The target is pyridoxine 5'-phosphate synthase from Desulfobacterales.

Target sequence: MAALTVLVDHVAALRETMQSPTPDPVAAALLSETAGADGVGAYLREDFRPVRERDVRLLRQTIHSRLVLYMASTSEMVGIALDIKPARVVLMPALRDNNIADFRFDTVSESKTIFETIDTLQSSGISVGVSITPDPDQVKIVHQMRANWVHVDAAKLRTATSAAMQTQELHKVTDTIKMAHRLRLHVAVGHGLDYRLIKLFAGLREIDEFSIGQSLIARAILVGMDQAVRDMVALIREI

Starting binder sequence: MNFFAMAAEIVRENFDSDYSFDDKEKFVNALLEALAALAEEMYKDGPSLSDEEKAERLEKYLAEQGYKNVTIEL

Structure prediction before any mutation:
Amino acid sequence: MAALTVLVDHVAALRETMQSPTPDPVAAALLSETAGADGVGAYLREDFRPVRERDVRLLRQTIHSRLVLYMASTSEMVGIALDIKPARVVLMPALRDNNIADFRFDTVSESKTIFETIDTLQSSGISVGVSITPDPDQVKIVHQMRANWVHVDAAKLRTATSAAMQTQELHKVTDTIKMAHRLRLHVAVGHGLDYRLIKLFAGLREIDEFSIGQSLIARAILVGMDQAVRDMVALIREI
Amino acid sequence: MNFFAMAAEIVRENFDSDYSFDDKEKFVNALLEALAALAEEMYKDGPSLSDEEKAERLEKYLAEQGYKNVTIEL
């Protein structure tokens, strides 16, 4: 049965927009754990917004489950991660925005830097995942970099405008998940998933974890955090 | 301010009981996207926005997503 990691980034964004101490991402994390979440995730951007470094430190000190920290592979972020000691770091593809669609071994400098980041973090007892768009060949590169996890970005399932496009994207995601499983990588799937799209993964036992954020918070506004998390846990149990 | 209470109020004032749960859920997702867009605008410009200015920008973002008759009061 796949685990649920609840992403609290949107709670932090709402706090910052409202210029108020509430809603508190740490409080949302504790409520999520009580309702059955197996972990909590947050993206600490290089500009420290909307999630602040203080939020991540408080999460690490307060939650009882796994903390999954999403971050860039910079020396500053590595230093923060080594100090906080989350259960996992997920390296985000900030390099994609510069005509490099991912951080593969395609360039010697980039590959060496990412490999060294992974080695440093994993040698200190922090598991490392790499976030990729669906592509089985990219999984082979993540494996070659010796990461423990691959995080498959499912955003294109949400934005698909036809059943044919959705089916095509699901095939790419499925092939990517199965390649990762064959290479004995742990598999997480996230980004853009909701209470309907999660059902598309029925029968895919290769998935270790789902990461759900905005859609869970949206439902929580209507039915409360406890019910929103319990509903998602129930859906995942059916997979 | 409690955001969950504010968002629930916005839903209550613009969507009556005749709207389906799915329609309300779609609207709340659009509202969260509008709030995220506003947060990024506020970070770039730096100046504090009044509640009225925030509401006007939220209404604009929501209209861009097809919600043209929504009134936001913060």
């Amino acid at each position: 049965m796949a685990a649920l990691t609840v992403l609290v980034d949107h709670v932090a964004a709402l706090r910052e927009t409202m210029q108020s101490p509430t809603p508190d991402p740490v409080a949302a994390a504790l409520l999520s754990e009580t309702a059955g979440a197996d972990g909590v995730g947050a993206y600490l951007r290089e500009d420290f917004r909307p999630v602040r470094e203080r939020d991540v430190r408080l999460l690490r000190q307060t939650i009882h489950s796994r903390l999954v920290l999403y971050m860039a592979s910079t020396s500053e972020m590595v230093g923060i991660a080594l100090d906080i000691k989350p259960a996992r770091v997920v390296l985000m593809p900030a390099l994609r925005d510069n005509n490099i669609a991912d951080f593969r071994f395609d360039t010697v400098s980039e590959s060496k830097t990412i490999f060294e980041t992974i080695d440093t973090l994993q040698s200190s007892g922090i598991s490392v995942g790499v976030s990729i768009t669906p592509d089985p060949d990219q999984v082979k590169i993540v494996h070659q970099m010796r990461a423990n996890w691959v995080h498959v970005d499912a955003a294109k399932l949400r934005t698909a405008t036809s059943a044919a496009m959705q089916t095509q994207e699901l095939h790419k995601v499925t092939d990517t998940i199965k390649m990762a499983h064959r290479l004995r990588l742990h598999v997480a799937v996230g980004h853009g998933l909701d209470y309907r799209l999660i059902k598309l993964f029925a029968g895919l036992r290769e998935i270790d974890e789902f990461s759900i954020g905005q859609s869970l918070i949206a439902r929580a506004i209507l039915v409360g955090m406890d019910q929103a998390v319990r509903d998602m846990v129930a859906l995942i149990r059916e997979i | 301010m409690n955001f969950f209470a504010m968002a629930a109020e916005i839903v209550r004032e613009n969507f009556d009981s005749d709207y389906s749960f799915d329609d309300k859920e779609k609207f709340v997702n659009a509202l969260l996207e509008a709030l995220a867009a506003l947060a990024e605008e506020m970070y770039k410009d730096g100046p504090s926005l009044s509640d009225e200015e925030k509401a006007e920008r939220l209404e604009k973002y929501l209209a861009e997503q097809g919600y043209k008759n929504v009134t936001i009061e913060l």

All structures and outcomes here come from computation, and none has been measured in an experiment.

If we introduce Phe4Ala+Met6Ile+Glu25Gln into the starting binder, our first baseline, should we expect an improvement? No, expect a decline. The binder's Phe4, in the N-terminal loop, packs against target Ala220 and Ile221, whereas alanine only grazes Ile221. In helix 1, Ile6 keeps little of methionine's contact with target Met18. In helix 2, Gln25 trades a salt bridge with target Arg219 for hydrogen bonds to that arginine and the Ser215 backbone. Any of these could contribute, and the baseline stays.

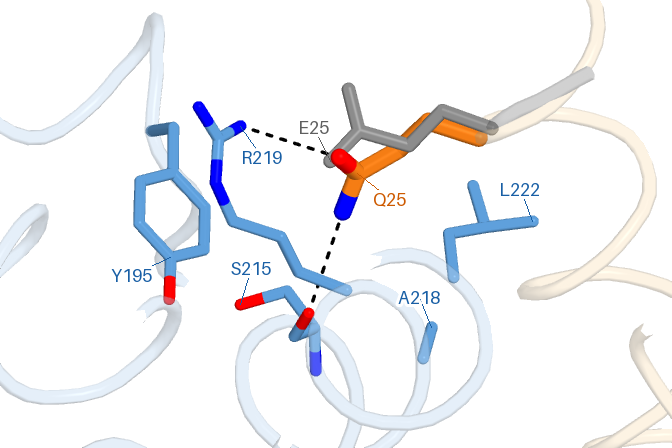
Glu25Gln beside target Ser215 and Arg219, with the old side chain gray, the new one orange and target residues blue. The close-ups each come from a single predicted structure, whose polar contacts are dashed; a bond that most other predictions lack is treated as absent in the text.

If only predicted gains make the cut, does Met6Ile+Ala36Lys+Leu38Gly qualify? It doesn't; predicted binding falls sharply, and the variant cannot be placed reliably on the target. In the baseline, binder Met6 rests on target Met18 and Leu38 on target Thr17, while Ala36 has no lasting contact. Glycine removes a packing side chain and may loosen helix 2, though its share of the loss is unknown.

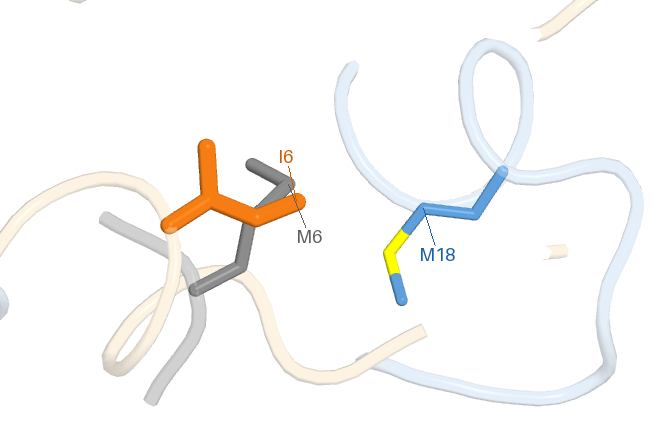
Met6Ile beside target Met18.

Does Phe3Leu+Glu25Ser improve predicted recognition of the target? No, it worsens. At binder loop position 3, leucine keeps phenylalanine's contacts with target Leu14, Met18 and Pro23 but loses Ile221. Ser25 gives up the salt bridge to target Arg219 and merely brushes Leu222. The binder's Phe4 picks up target Leu14 and Met225, apparently too little to compensate, so the pair is dropped.

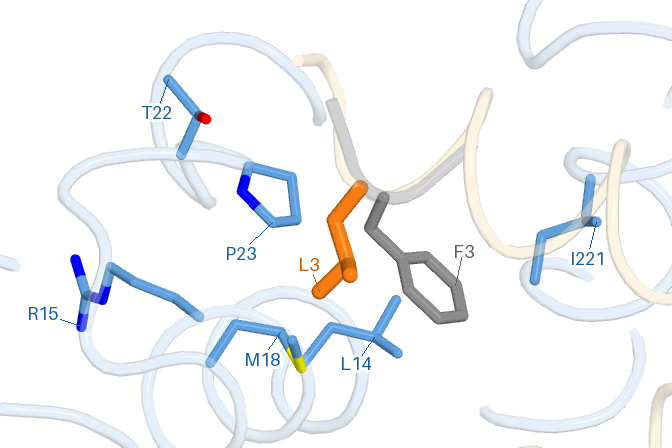
Phe3Leu among target Leu14, Met18, Pro23 and Ile221.

What verdict would you give Ala8Lys+Glu25Lys+Leu49Ile? Strongly unfavourable; predicted binding drops steeply, with no dependable pose. The binder's Ala8 and Leu49 only skim target Ile221 and Gln19, respectively, in the baseline. Lys25 would put a positive charge where glutamate pairs with target Arg219, making repulsion a plausible but unisolated cause.

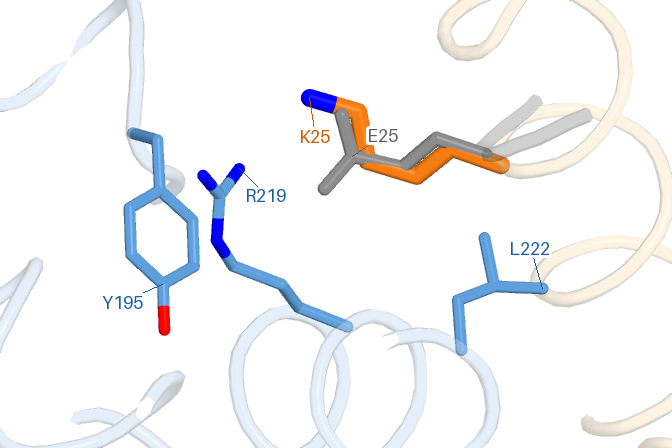
Glu25Lys near target Tyr195, Arg219 and Leu222.

Claim: Leu74Arg is predicted to bind better than the baseline. Agree or disagree? Disagree; it is predicted to bind worse. Neither leucine nor arginine at the binder's C-terminus holds a steady contact with the target, so the contacts do not explain this loss.

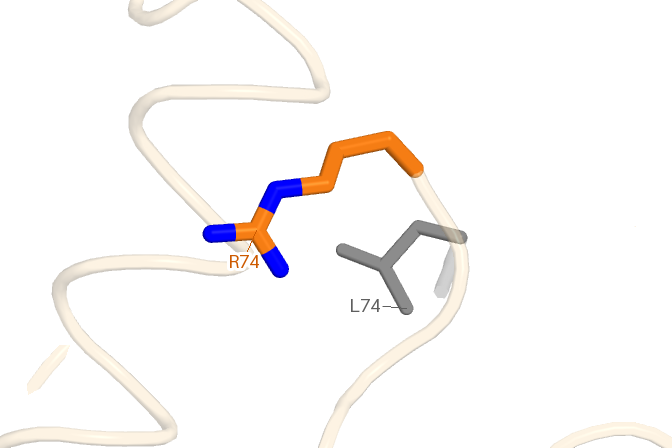
Leu74Arg, with the old binder laid onto the new pose and no target residue close enough to draw.

Is Leu38Lys+Ala39Phe+Leu74Ile neutral for predicted binding? No, it is highly detrimental, and no trustworthy complex emerges. In the baseline's helix 2, Leu38 packs against target Thr17 and Ala39 lightly touches target Ala13 and Thr17, while the terminal Leu74 has no steady partner. A charge at position 38 or a bulky ring at 39 may disturb the fit around that threonine.

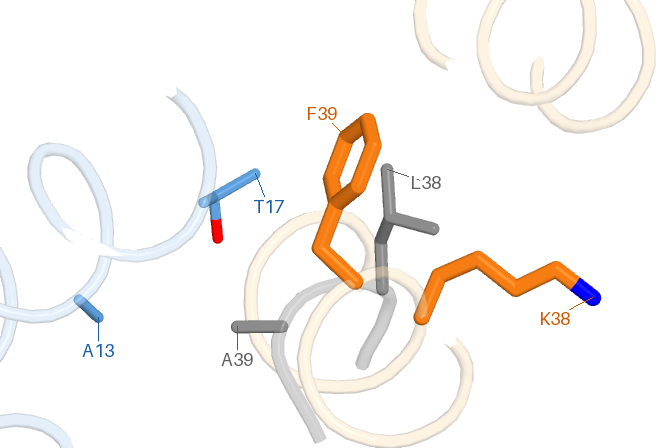
Ala39Phe and Leu38Lys near target Ala13 and Thr17.

Should we expect Glu25Asn+Asn29His+Leu32Asn to improve the binder? No, expect a large decline, with no reliable docked arrangement. Three contacts along helix 2 are at stake: Glu25's salt bridge with target Arg219, Asn29's hydrogen bond to target Gln214, and Leu32's packing against target Leu14, Gln214, Ile217, Ala218 and Ile221. Polar asparagine probably suits that largely hydrophobic patch poorly, although the edits cannot be judged separately.

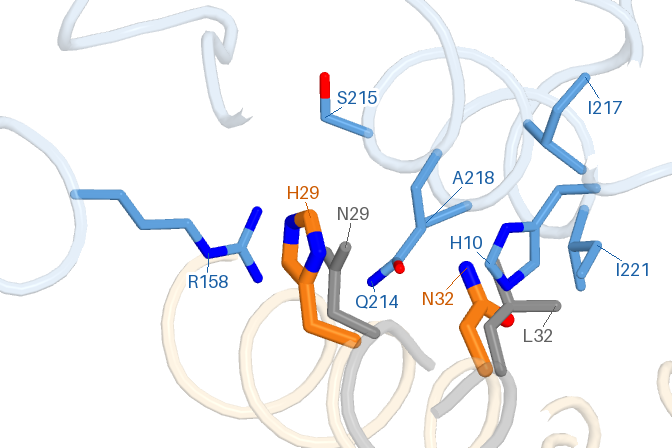
Leu32Asn and Asn29His near target Gln214, Ile217 and Ile221, with the variant laid onto the earlier design's pose.

Does Leu35Phe qualify as a predicted gain? It qualifies; predicted binding goes up, and this becomes the baseline. Both side chains at this helix 2 position pack against target Leu14 and Thr17, and the backbone hydrogen bond with Thr17 persists. Since the partners are unchanged, the larger aromatic ring may simply cover the same surface more fully.

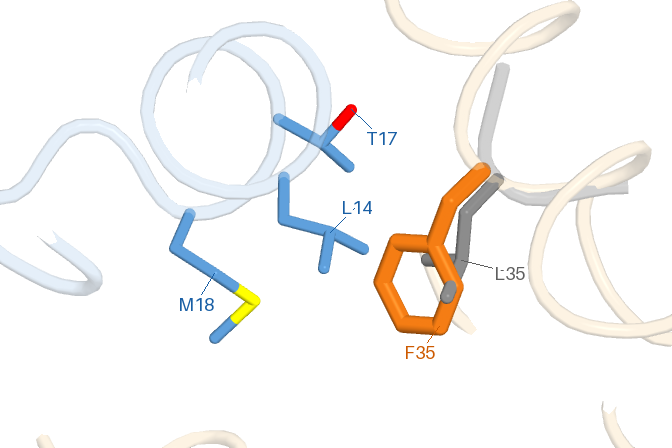
Leu35Phe beside target Leu14, Thr17 and Met18.

Does Met6Leu confer better predicted recognition? No, recognition is essentially unaffected, and the baseline keeps Met6. Leucine packs against target Met18 as methionine does, suggesting that either hydrophobic side chain serves this spot in helix 1.

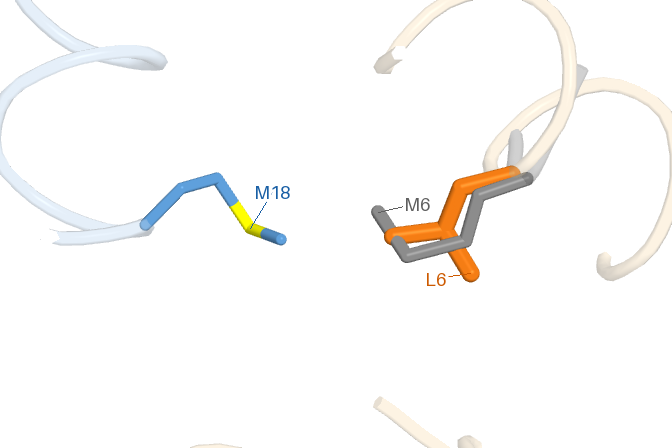
Met6Leu beside target Met18.

What is your verdict on Lys26Asp+Pro47Val+Ser48Thr? Favourable; predicted binding rises, and all three edits join the baseline. In helix 2, Lys26 sits near the like-charged target Arg196, whereas Asp26 forms a salt bridge with it. In the following binder loop, Val47 gains a faint contact with target Gln19, and Thr48 grazes that residue just as serine does. Turning repulsion into attraction is the likeliest explanation, though this round does not isolate it.

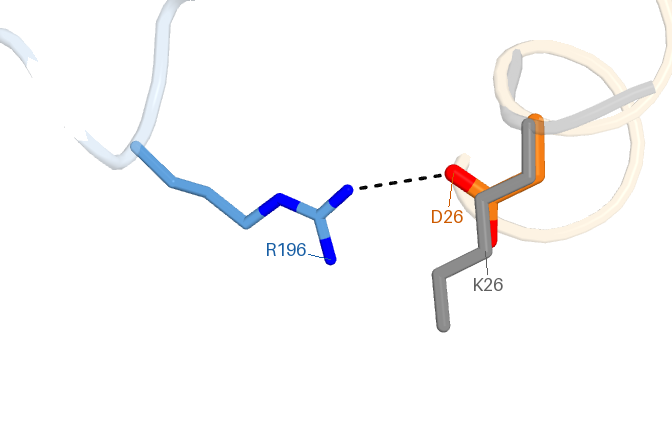
Lys26Asp beside target Arg196.

Claim: Leu32Glu+Leu38Tyr beats the baseline in predicted binding. Agree or disagree? Disagree; it is predicted to bind far worse and finds no convincing pose. Binder Glu32 would bury a charge against target Leu14, Ile217 and Ile221, where leucine packs. Tyr38 also replaces the leucine resting on target Thr17. As with asparagine at position 32, a polar group on a hydrophobic patch is a reasonable suspect.

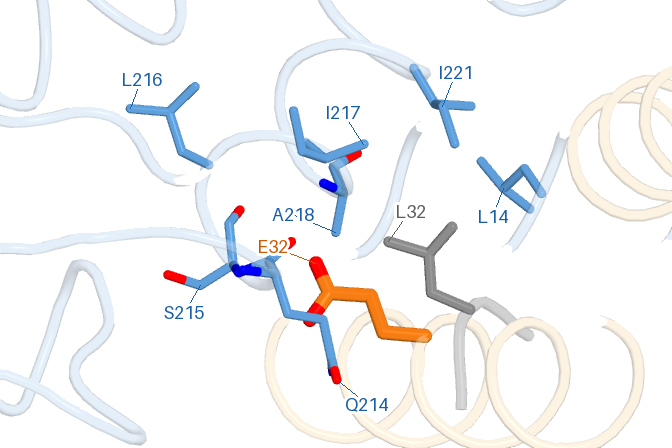
Leu32Glu near target Leu14, Ile217 and Ile221, with the variant laid onto the earlier design's pose.

Is Glu33Ala+Leu38Ala+Tyr43Arg a neutral change? No, it is predicted to be very damaging. Binder Ala33 loses glutamate's salt bridge with target Arg158 and hydrogen bond to Gln214, and Ala38 hardly reaches target Thr17. Tyr43 packs against target Asp47 and Arg49; arginine there pairs with Asp47 and still touches Arg49, but approaches the like-charged Arg45. Binder Met42 also loses target Thr17, while Ala39 gains target Glu16. The losses along helix 2 seem to outweigh the new contacts.

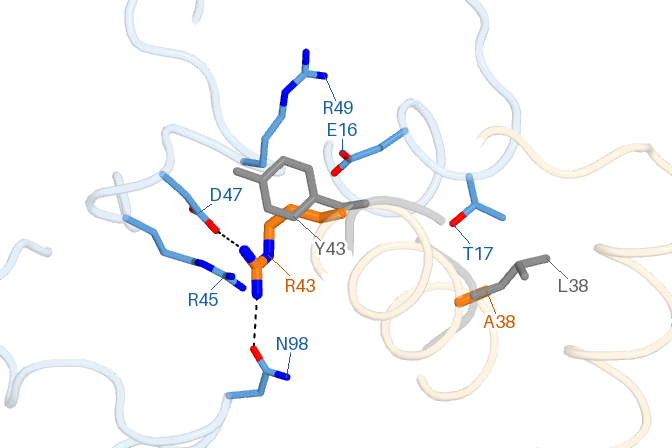
Tyr43Arg and Leu38Ala near target Thr17, Arg45, Asp47 and Arg49.

If we introduce Phe4Leu, should we expect an improvement? No, expect no meaningful change, so Phe4 stays. Leucine preserves the binder loop's packing against target Ala220 and Ile221, and binder Leu74 gains a contact with target Met18. In this baseline, position 4 appears not to need an aromatic ring.

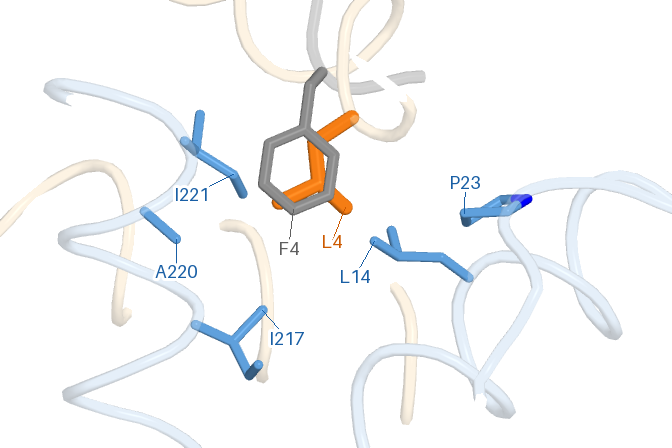
Phe4Leu near target Ala220 and Ile221.

With only predicted gains accepted, does Phe3Leu+Val28Ala qualify? It does; predicted binding goes up, and both edits enter the baseline. Binder position 3 moves from target Leu14 and Pro23 to target Ala27, Ala28 and Leu31, while binder Phe4 gains target Val11, Leu14 and Pro23. In helix 2, the smaller Ala28 keeps target Ala218 but gives up Ile221 and Leu222. The repacked loop may account for the gain. Phe3Leu also appeared in an unsuccessful round, so its value may depend on the accompanying edits.

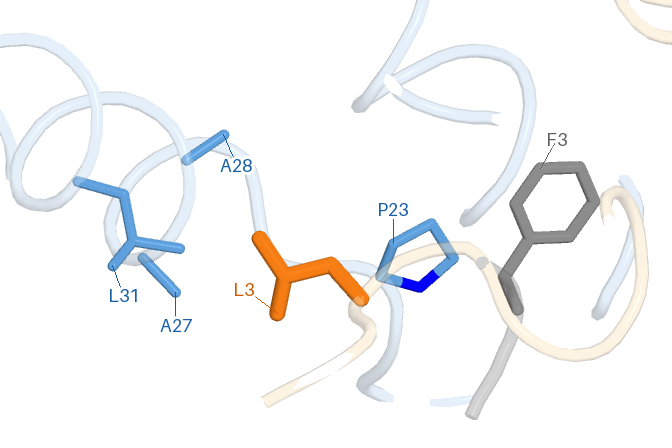
Phe3Leu near target Pro23, Ala27, Ala28 and Leu31, with the old binder laid onto the new pose.

Does Ala7Leu improve predicted recognition? No, it is about the same, and Ala7 stays. In helix 1, leucine adds target Leu14 to alanine's contact with Ile221. Meanwhile, binder Leu3 leaves target Ala27, Ala28 and Leu31 for Leu14, Met18 and Pro23, so the gains and losses may cancel.

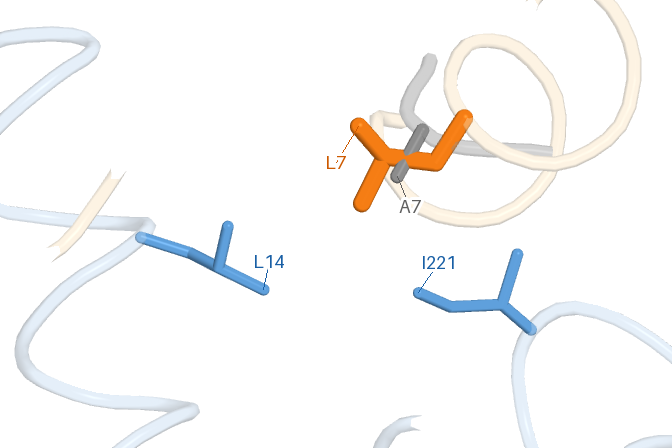
Ala7Leu beside target Leu14 and Ile221.

The best design carries Phe3Leu+Lys26Asp+Val28Ala+Leu35Phe+Pro47Val+Ser48Thr. It is predicted to bind far better than the starting binder, with a confidently modelled interface.

Final binder sequence: MNLFAMAAEIVRENFDSDYSFDDKEDFANALLEAFAALAEEMYKDGVTLSDEEKAERLEKYLAEQGYKNVTIEL

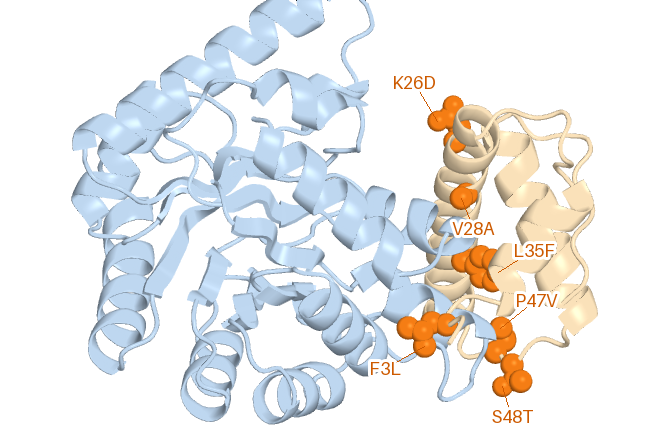
The whole final complex, with the target pale blue, the binder pale orange and side chains that differ from the start as orange spheres.

The predictions favor a binder that covers the hydrophobic surface around target Leu14, Met18, Ile217, Ile221 and Leu222. Binder Phe4, Leu32 and Phe35 carry much of this packing, supported by Leu3, Met6 and Phe21, and the ring at position 35 is the only gain traced to a single edit. Around that core, the predictions favor acidic binder residues facing target arginines, with Glu25 at Arg219, Asp26 at Arg196 and Glu40 at Arg45, while Asn29 and Glu33 hydrogen-bond to target Gln214.

They weigh against polar side chains at binder position 32, positive charges facing those arginines, and replacing Glu25 or Leu38. Every variant with such a replacement fared worse, although each also carried other edits.